Designing a minibinder against restriction endonuclease subunit S

Our target is restriction endonuclease subunit S from Acinetobacter baumannii, or possibly one domain of it.

Target sequence: MQQSHSELGKIPEDWDLKYFTDVFSFLSTASFSRDQLTTEENTSACIHYGDIHTKLDYFIDTNSFISGYVSASQVMNYVAIQQGDLIIADASEDLEGIGKSVEVLNQPNIKVVSGLHTFLARDSKENFALGFRSFISSNPLILKQYKRLASGLKVYSLSKSTFKNILLPIPPKGEQESISKILFNHIQEITILNKKLEKAKAIKIGMMQKLLTGEIRLA

Starting binder, 65 residues: DDEDELEAELARAAQRALAELRAAAKKSGGGESSSPSSVVKYLFFIFKRFVNDIFFNNRRRRRRR

Here is the predicted structure of the unmutated complex.
Amino acid sequence: MQQSHSELGKIPEDWDLKYFTDVFSFLSTASFSRDQLTTEENTSACIHYGDIHTKLDYFIDTNSFISGYVSASQVMNYVAIQQGDLIIADASEDLEGIGKSVEVLNQPNIKVVSGLHTFLARDSKENFALGFRSFISSNPLILKQYKRLASGLKVYSLSKSTFKNILLPIPPKGEQESISKILFNHIQEITILNKKLEKAKAIKIGMMQKLLTGEIRLA
Amino acid sequence: DDEDELEAELARAAQRALAELRAAAKKSGGGESSSPSSVVKYLFFIFKRFVNDIFFNNRRRRRRR
Repeated sequence: MQQSHSELGKIPEDWDLKYFTDVFSFLSTASFSRDQLTTEENTSACIHYGDIHTKLDYFIDTNSFISGYVSASQVMNYVAIQQGDLIIADASEDLEGIGKSVEVLNQPNIKVVSGLHTFLARDSKENFALGFRSFISSNPLILKQYKRLASGLKVYSLSKSTFKNILLPIPPKGEQESISKILFNHIQEITILNKKLEKAKAIKIGMMQKLLTGEIRLA
Repeated sequence: DDEDELEAELARAAQRALAELRAAAKKSGGGESSSPSSVVKYLFFIFKRFVNDIFFNNRRRRRRR
């Protein structure tokens, strides 16, 4: 059975409808530019908004990825990222990337803060199961609302107040877990295959260049 | 050749994913003989976007910031 909503159309009757700000609380973020982040390992770290757009999809594991390191004294007054948090890039150069976000799947082992041009959103009541938040910015029902409410001409943006008007369809927790399991299993397999393909392409191009310049000789 | 083989394997993986999602939707639809449920539509939209990001959209075009 289905229910109808003017913003969402027809959705299953047993799905909850809640505004984004009734589910998530926005927490403070840091303002570190990429130049202020180091590659040398330290006791604290940061996630830069540019990496959400260019290096990450769906989720982050902070043991495998951070944008760069900072000292503990630089982040003393900022909120630590925790498992289940959603990190949202607040601007995009195209509408298709508006509101792109990643879910923090692990509990970080060091203090990690959300950085420049990000929103840090926390689902304290666990309206969503772990892993399901990874798909919020990819959900066409949500992305359509982001696109309609975005502002700007050359760079599109969302403000925190805009999220008061974003309506979230929320499946029952068991369904969320089933959806997430199916999606993650296939995304992981396809991501691994795509990485192998890109590596093979890079090796082919590199070998061609070495042969054409004489760096490697066949005779 | 290894590139072509990897592309074919990637396409087959995507087809298997879509088949599994369709099968899950039929199972969750109960005993009703009808068109795919809204769960299938929701899953296909999410997965279609993911596939488009992999095959047709270049991530590097989005890193202008």

The site runs along a helical stretch of the target, from E175 to K204, and takes in neighbours such as W15, Y58, E96 and F135. The binder meets it with two helices, the first carrying positions such as 3 to 21, the second 38 to 64. Every structure and every mutation's effect is inferred by computation, not measured.

Round 1. We mutate V to S at position 39, F to Y at 50 and N to H at 58. According to the prediction, this variant binds about as well as the starting design, which we keep. The binder's S39 and Y50 add hydrogen bonds to the target's E175 and T191, without evident benefit. Position 58 makes no lasting contact either way.

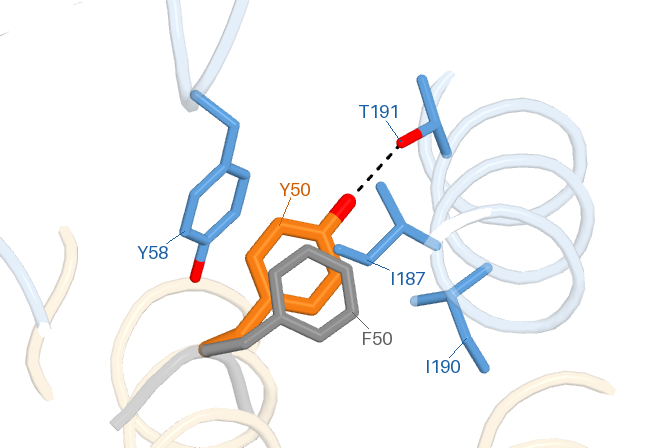
F to Y at position 50 beside Y58, I187, I190 and T191, with the old side chain gray, the new one orange and target residues blue. Here and below, any dashes link polar atoms that lie close in one sampled model; some don't hold up in repeat predictions, and the text doesn't count them.

Round 2. Following D to L at position 2, E to M at 9, E to S at 20 and F to I at 50, the binder is predicted to bind more weakly, so we discard them. No reliable placement emerges. Losing the ring that lay against the target's Y58, I187 and I190 may matter, as may losing the hydrogen bond from position 20 to its H186.

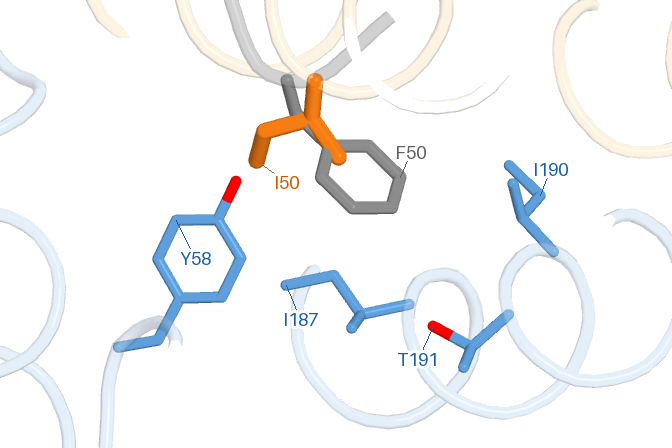
F to I at position 50, with the target's Y58, I187, I190 and T191.

Round 3. Next come I to V at position 46, F to L at 47 and R to Q at 65: probably a neutral change, by the prediction, and not adopted. The binder's V46 still reaches the target's F135 and L183, while L47 only grazes L183 and I190. Position 65 now makes a backbone hydrogen bond with the target's E93. Modest trimming here seems tolerable.

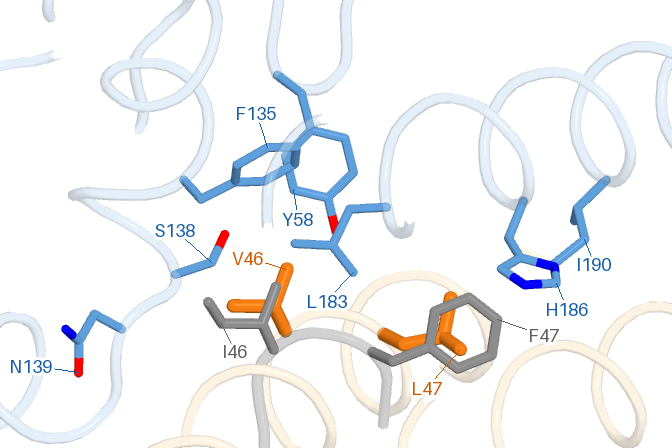
I to V at position 46 and F to L at 47, near the target's F135, L183, H186 and I190.

Round 4. Given L to W at position 21, F to L at both 47 and 50, and R to W at 59, the variant is expected to fall short of the best design so far, and we drop it. It cannot be placed with confidence. The binder's L47 was tolerated in round 3, so suspicion falls on the bulky tryptophans, one replacing a salt bridge to the target's D57, or the missing ring at 50.

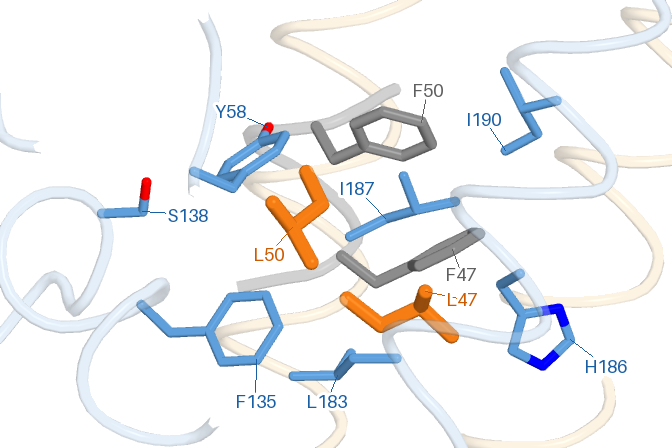
F to L at positions 50 and 47, near the target's Y58, L183, I187 and I190.

Round 5. We try A to S at position 17 and L to I at 43. The prediction has this variant binding better, and it becomes the best design so far. The binder's S17 hydrogen-bonds to the target's H186, while E20 stops doing so. Its I43 adds the target's I182 to contacts with I179 and L183, so the branched side chain may suit this oily patch. Either mutation could be responsible.

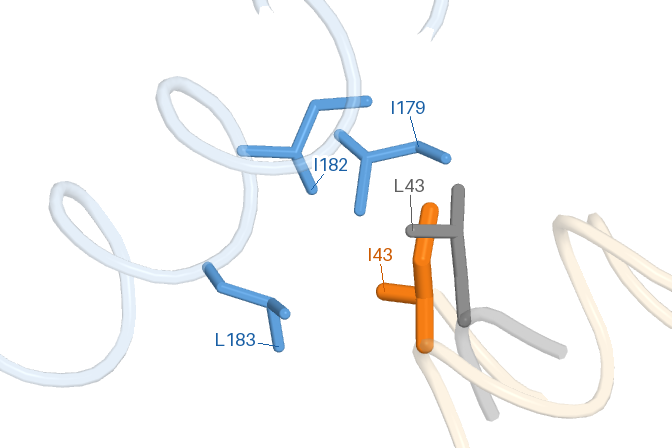
L to I at position 43, with the target's I179, I182 and L183.

Round 6. After L to A at position 10, S to A at 38 and R to L at 49, predicted binding is much weaker, and we keep none. There is no trustworthy pose to inspect. Alanine is probably too short to cover the target's I190, L193 and N194 as leucine did. The mutations also remove a hydrogen bond to its Q2 and a salt bridge to its E96.

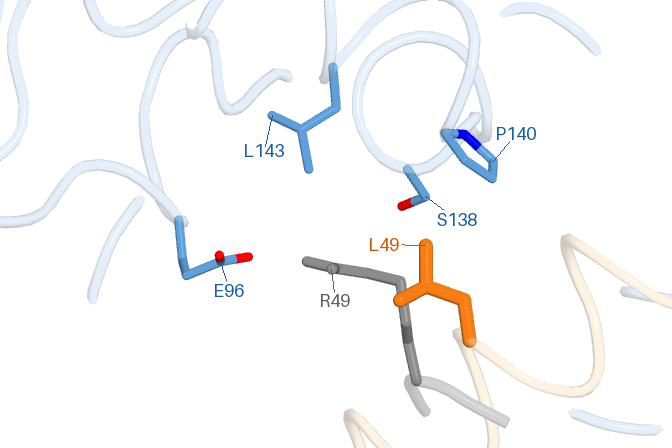
R to L at position 49, with the target's E96, S138, P140 and L143.

Round 7. Now F to Y at position 50, D to R at 53 and N to H at 58: probably a better binder, the prediction says, and we carry all three forward. The binder's Y50 keeps its packing and hydrogen-bonds to the target's T191, while H58 bonds to N194 and K201. Its R53 may suit the region around the target's acidic D57, despite positive K100 nearby. Round 1 included the same tyrosine and histidine without gain, but in a different background, so we cannot simply credit the arginine.

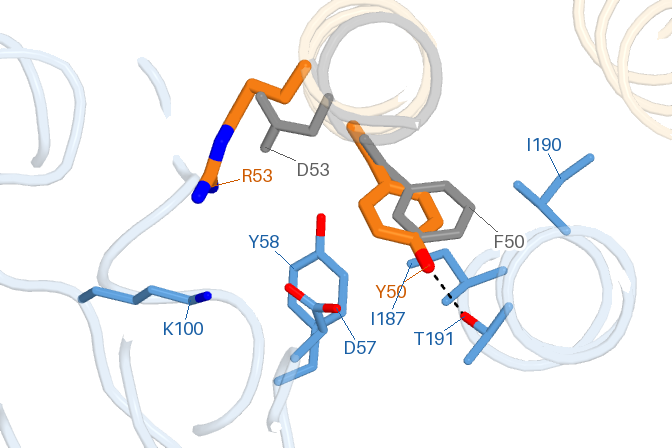
F to Y at position 50 and D to R at 53, near the target's D57, Y58, K100 and T191.

Round 8. With R to A at position 22, V to S at 39, N to K at 57 and R to E at 61, the variant is expected to surpass the best design so far, and replaces it. The binder's K57 takes over the salt bridge to the target's E198, while E61, though close to that acid, pairs with K201. Its S39 hydrogen-bonds to the target's E175, and position 22 stays out of contact. Better charge matching is a plausible explanation.

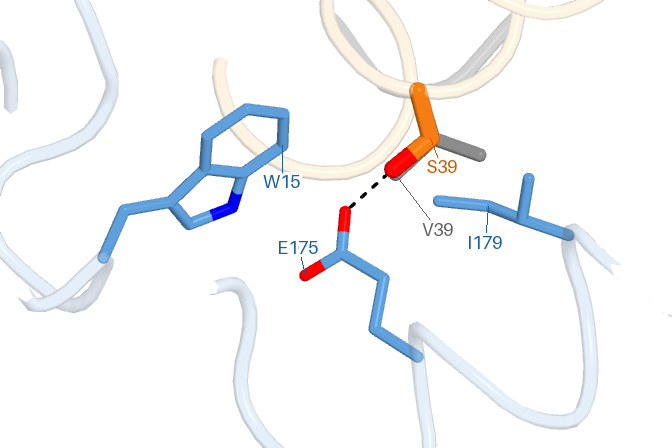
V to S at position 39, with the target's W15, E175 and I179.

Round 9. We mutate I to K at position 43, R to L at 53 and K to R at 57. According to the prediction, this binds far worse, so we set it aside. Lysine keeps the contacts with the target's I179, I182 and L183, but a charge among those hydrocarbons is probably costly. The binder's R57 abandons the target's E198 for D57, which position 53 had been pairing with.

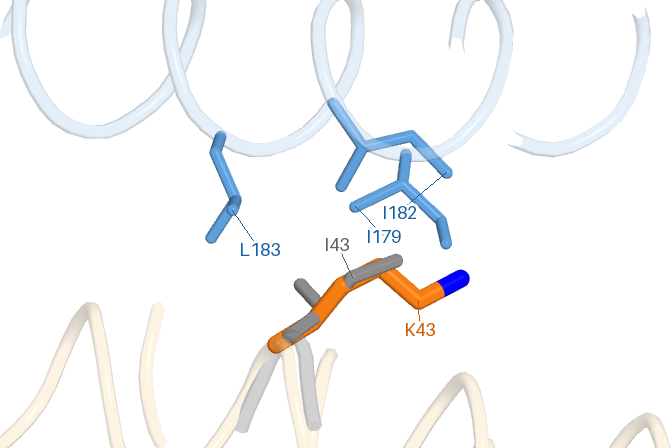
I to K at position 43, with the target's I179, I182 and L183.

Round 10. Following S to L at position 17, L to H at 21, R to L at 49 and Y to M at 50, modelled binding weakens sharply, and we discard the set. No dependable pose remains. The new side chains cannot reproduce the bonds to the target's H186, E96 and T191. Every replacement of the ring at 50 so far has lost the pose, though always alongside other mutations.

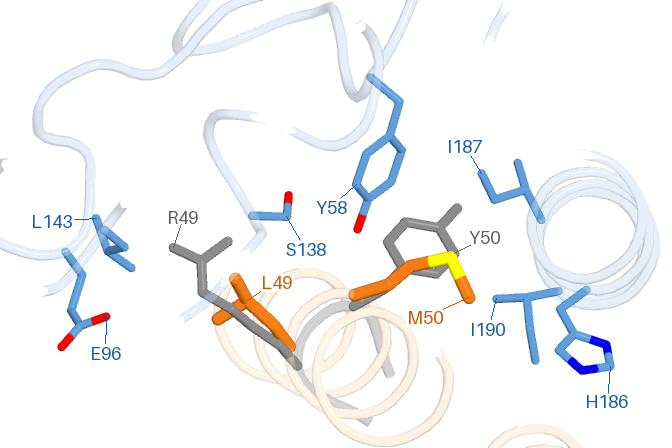
Y to M at position 50 and R to L at 49, near the target's Y58, E96, I187 and I190.

Round 11. Here we have E to K at position 7, R to S at 16, S to I at 38 and I to T at 54: probably a much worse binder, as modelled, and not kept. Isoleucine at 38 touches more of the target, including Q2, I11 and W15. But positions 16 and 54 let go of the target's E189 and N194, and salt bridges to its D57 and E198 vanish, which may outweigh that packing.

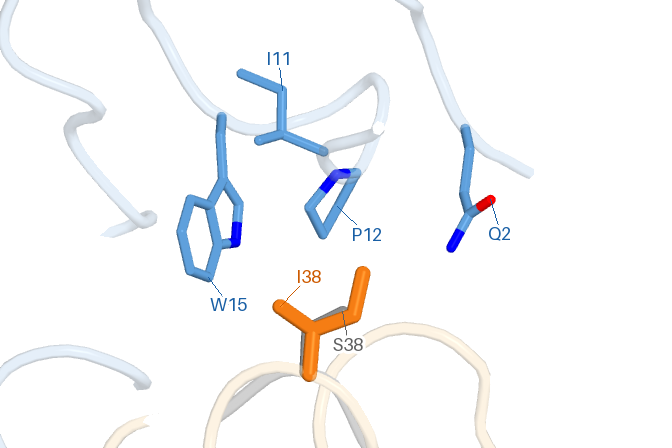
S to I at position 38, with the target's Q2, I11, P12 and W15.

Round 12. Given E to S at position 7, Y to W at 42 and F to M at 45, the variant is expected to roughly equal the best design so far, which stays. The binder's S7 still meets the target's L197, M45 rests on P140, and W42 spreads to F132, P169 and P171. The contacts do not explain why this broader coverage brings no gain.

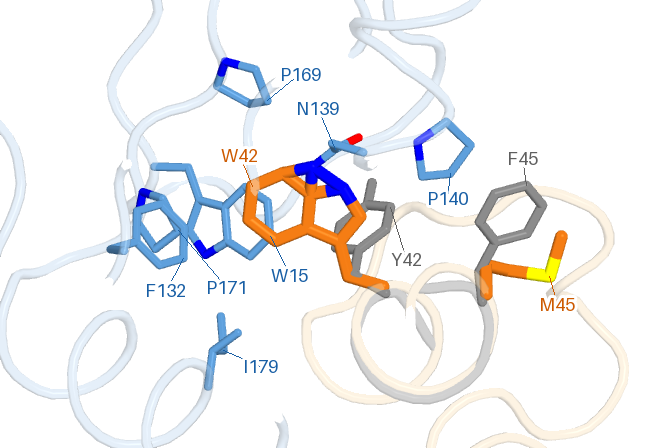
Y to W at position 42 and F to M at 45, near the target's W15, F132, P140 and P171.

Round 13. We try E to L at position 3, E to R at 20 and I to M at 46. The prediction has this binding worse, so we leave it. The binder's L3 cannot keep the salt bridge to the target's K204, and flexible M46 loses S138; either could hurt. Position 20 only brushes the target's H186, as before.

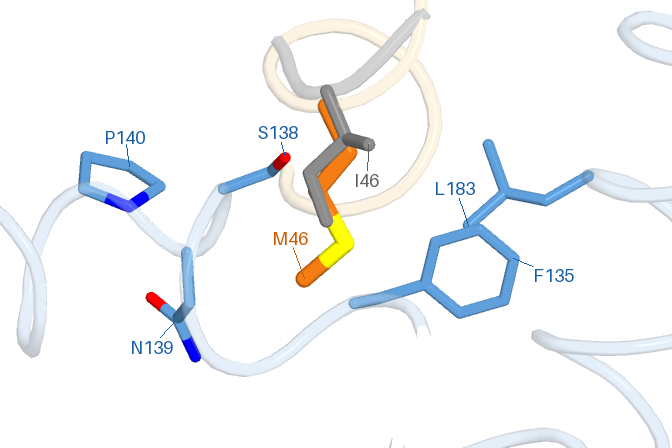
I to M at position 46, near the target's F135, S138, N139 and L183.

Round 14. After L to A at position 6, L to N at 10 and S to T at 38, predicted binding is far weaker, and we keep none. The binder has no convincing placement. Its two leucines covered the target from I190 to L197, and small or polar replacements probably leave that hydrophobic strip bare, echoing round 6.

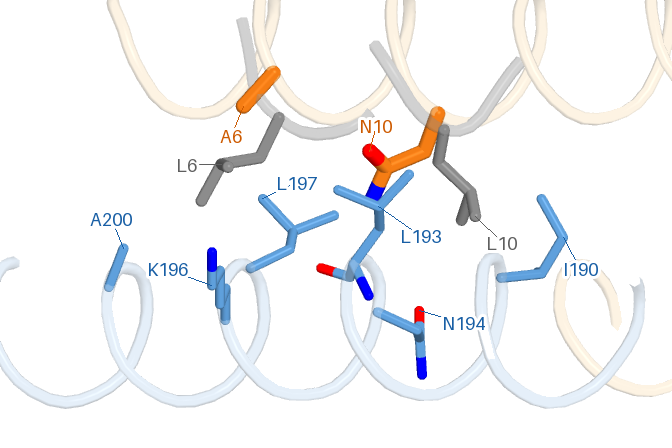
L to N at position 10 and L to A at 6, near the target's I190, L193, K196 and L197.

Round 15. Next, E to D at position 7, I to A at 46 and E to D at 61: probably a worse binder, by the prediction, and not adopted. The binder's D61 preserves the salt bridge to the target's K201, but D7 hardly reaches L197. Of the target's F135, S138, N139 and L183, alanine at 46 retains only L183, suggesting an underfilled pocket.

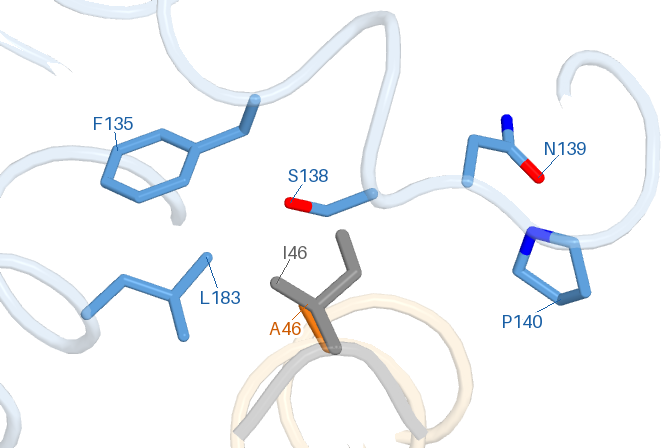
I to A at position 46, near the target's F135, S138, N139 and L183.

Round 16. Given L to I at position 21, S to A at 38 and F to L at 47, the variant is expected to surpass the best design so far, and we keep it. The binder's A38 adds the target's W15 to its contact with P12. Yet I21 touches the target only lightly, and L47 loses I187 and I190, keeping H186, so the contacts hardly explain the gain. Alanine at 38 now looks an unlikely culprit for round 6.

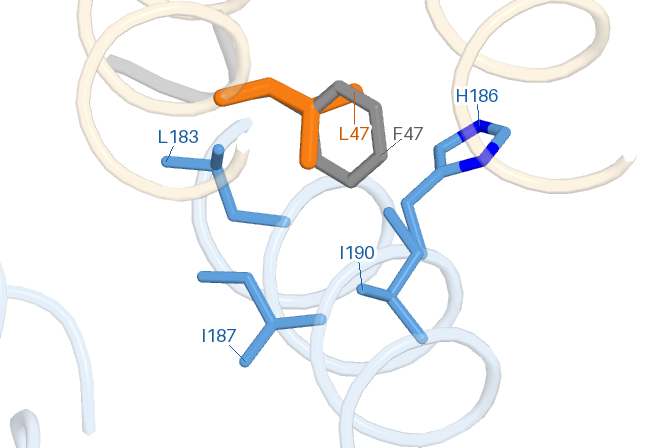
F to L at position 47, with the target's L183, H186, I187 and I190.

That gives our overall best design, combining rounds 5, 7, 8 and 16. It has a confidently modelled interface and is predicted to bind far better than the start.

Final sequence: DDEDELEAELARAAQRSLAEIAAAAKKSGGGESSSPSASVKYIFFILKRYVNRIFFKHRRERRRR

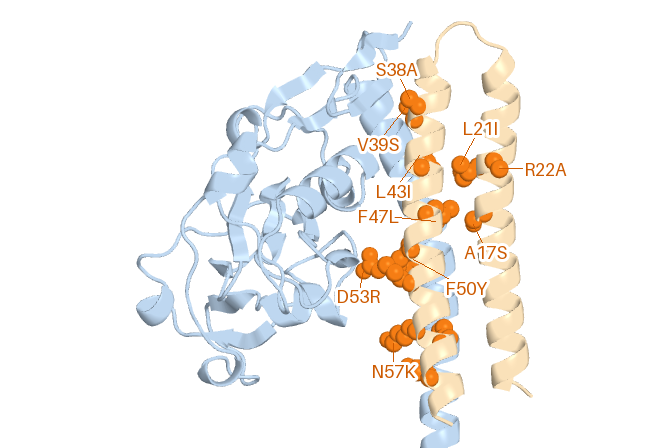
The final complex, with the target pale blue, the binder pale orange and side chains that differ from the start as orange spheres.

So what does this target want? Since mutations always came in groups, these are inferences. The predictions favor a hydrophobic core: binder leucines at 6 and 10 along the target's I190 to L197, isoleucine at 43 against its I179, I182 and L183, and isoleucine or valine at 46 against its F135. They favor a ring at 50, with tyrosine also reaching the target's T191. Position 42 accepts tyrosine or tryptophan, leucine suffices at 47, and alanine suits 38.

Around that core, they favor matched polar partners: the binder's S17, S39 and H58 with the target's H186, E175 and N194, respectively; binder R49, R53 and K57 with target E96, D57 and E198; and binder E3 and E61 with target K204 and K201. They argue against a charge at 43, small or polar residues at 6 and 10, alanine at 46, removing the ring at 50, and trading salt bridges for extra packing.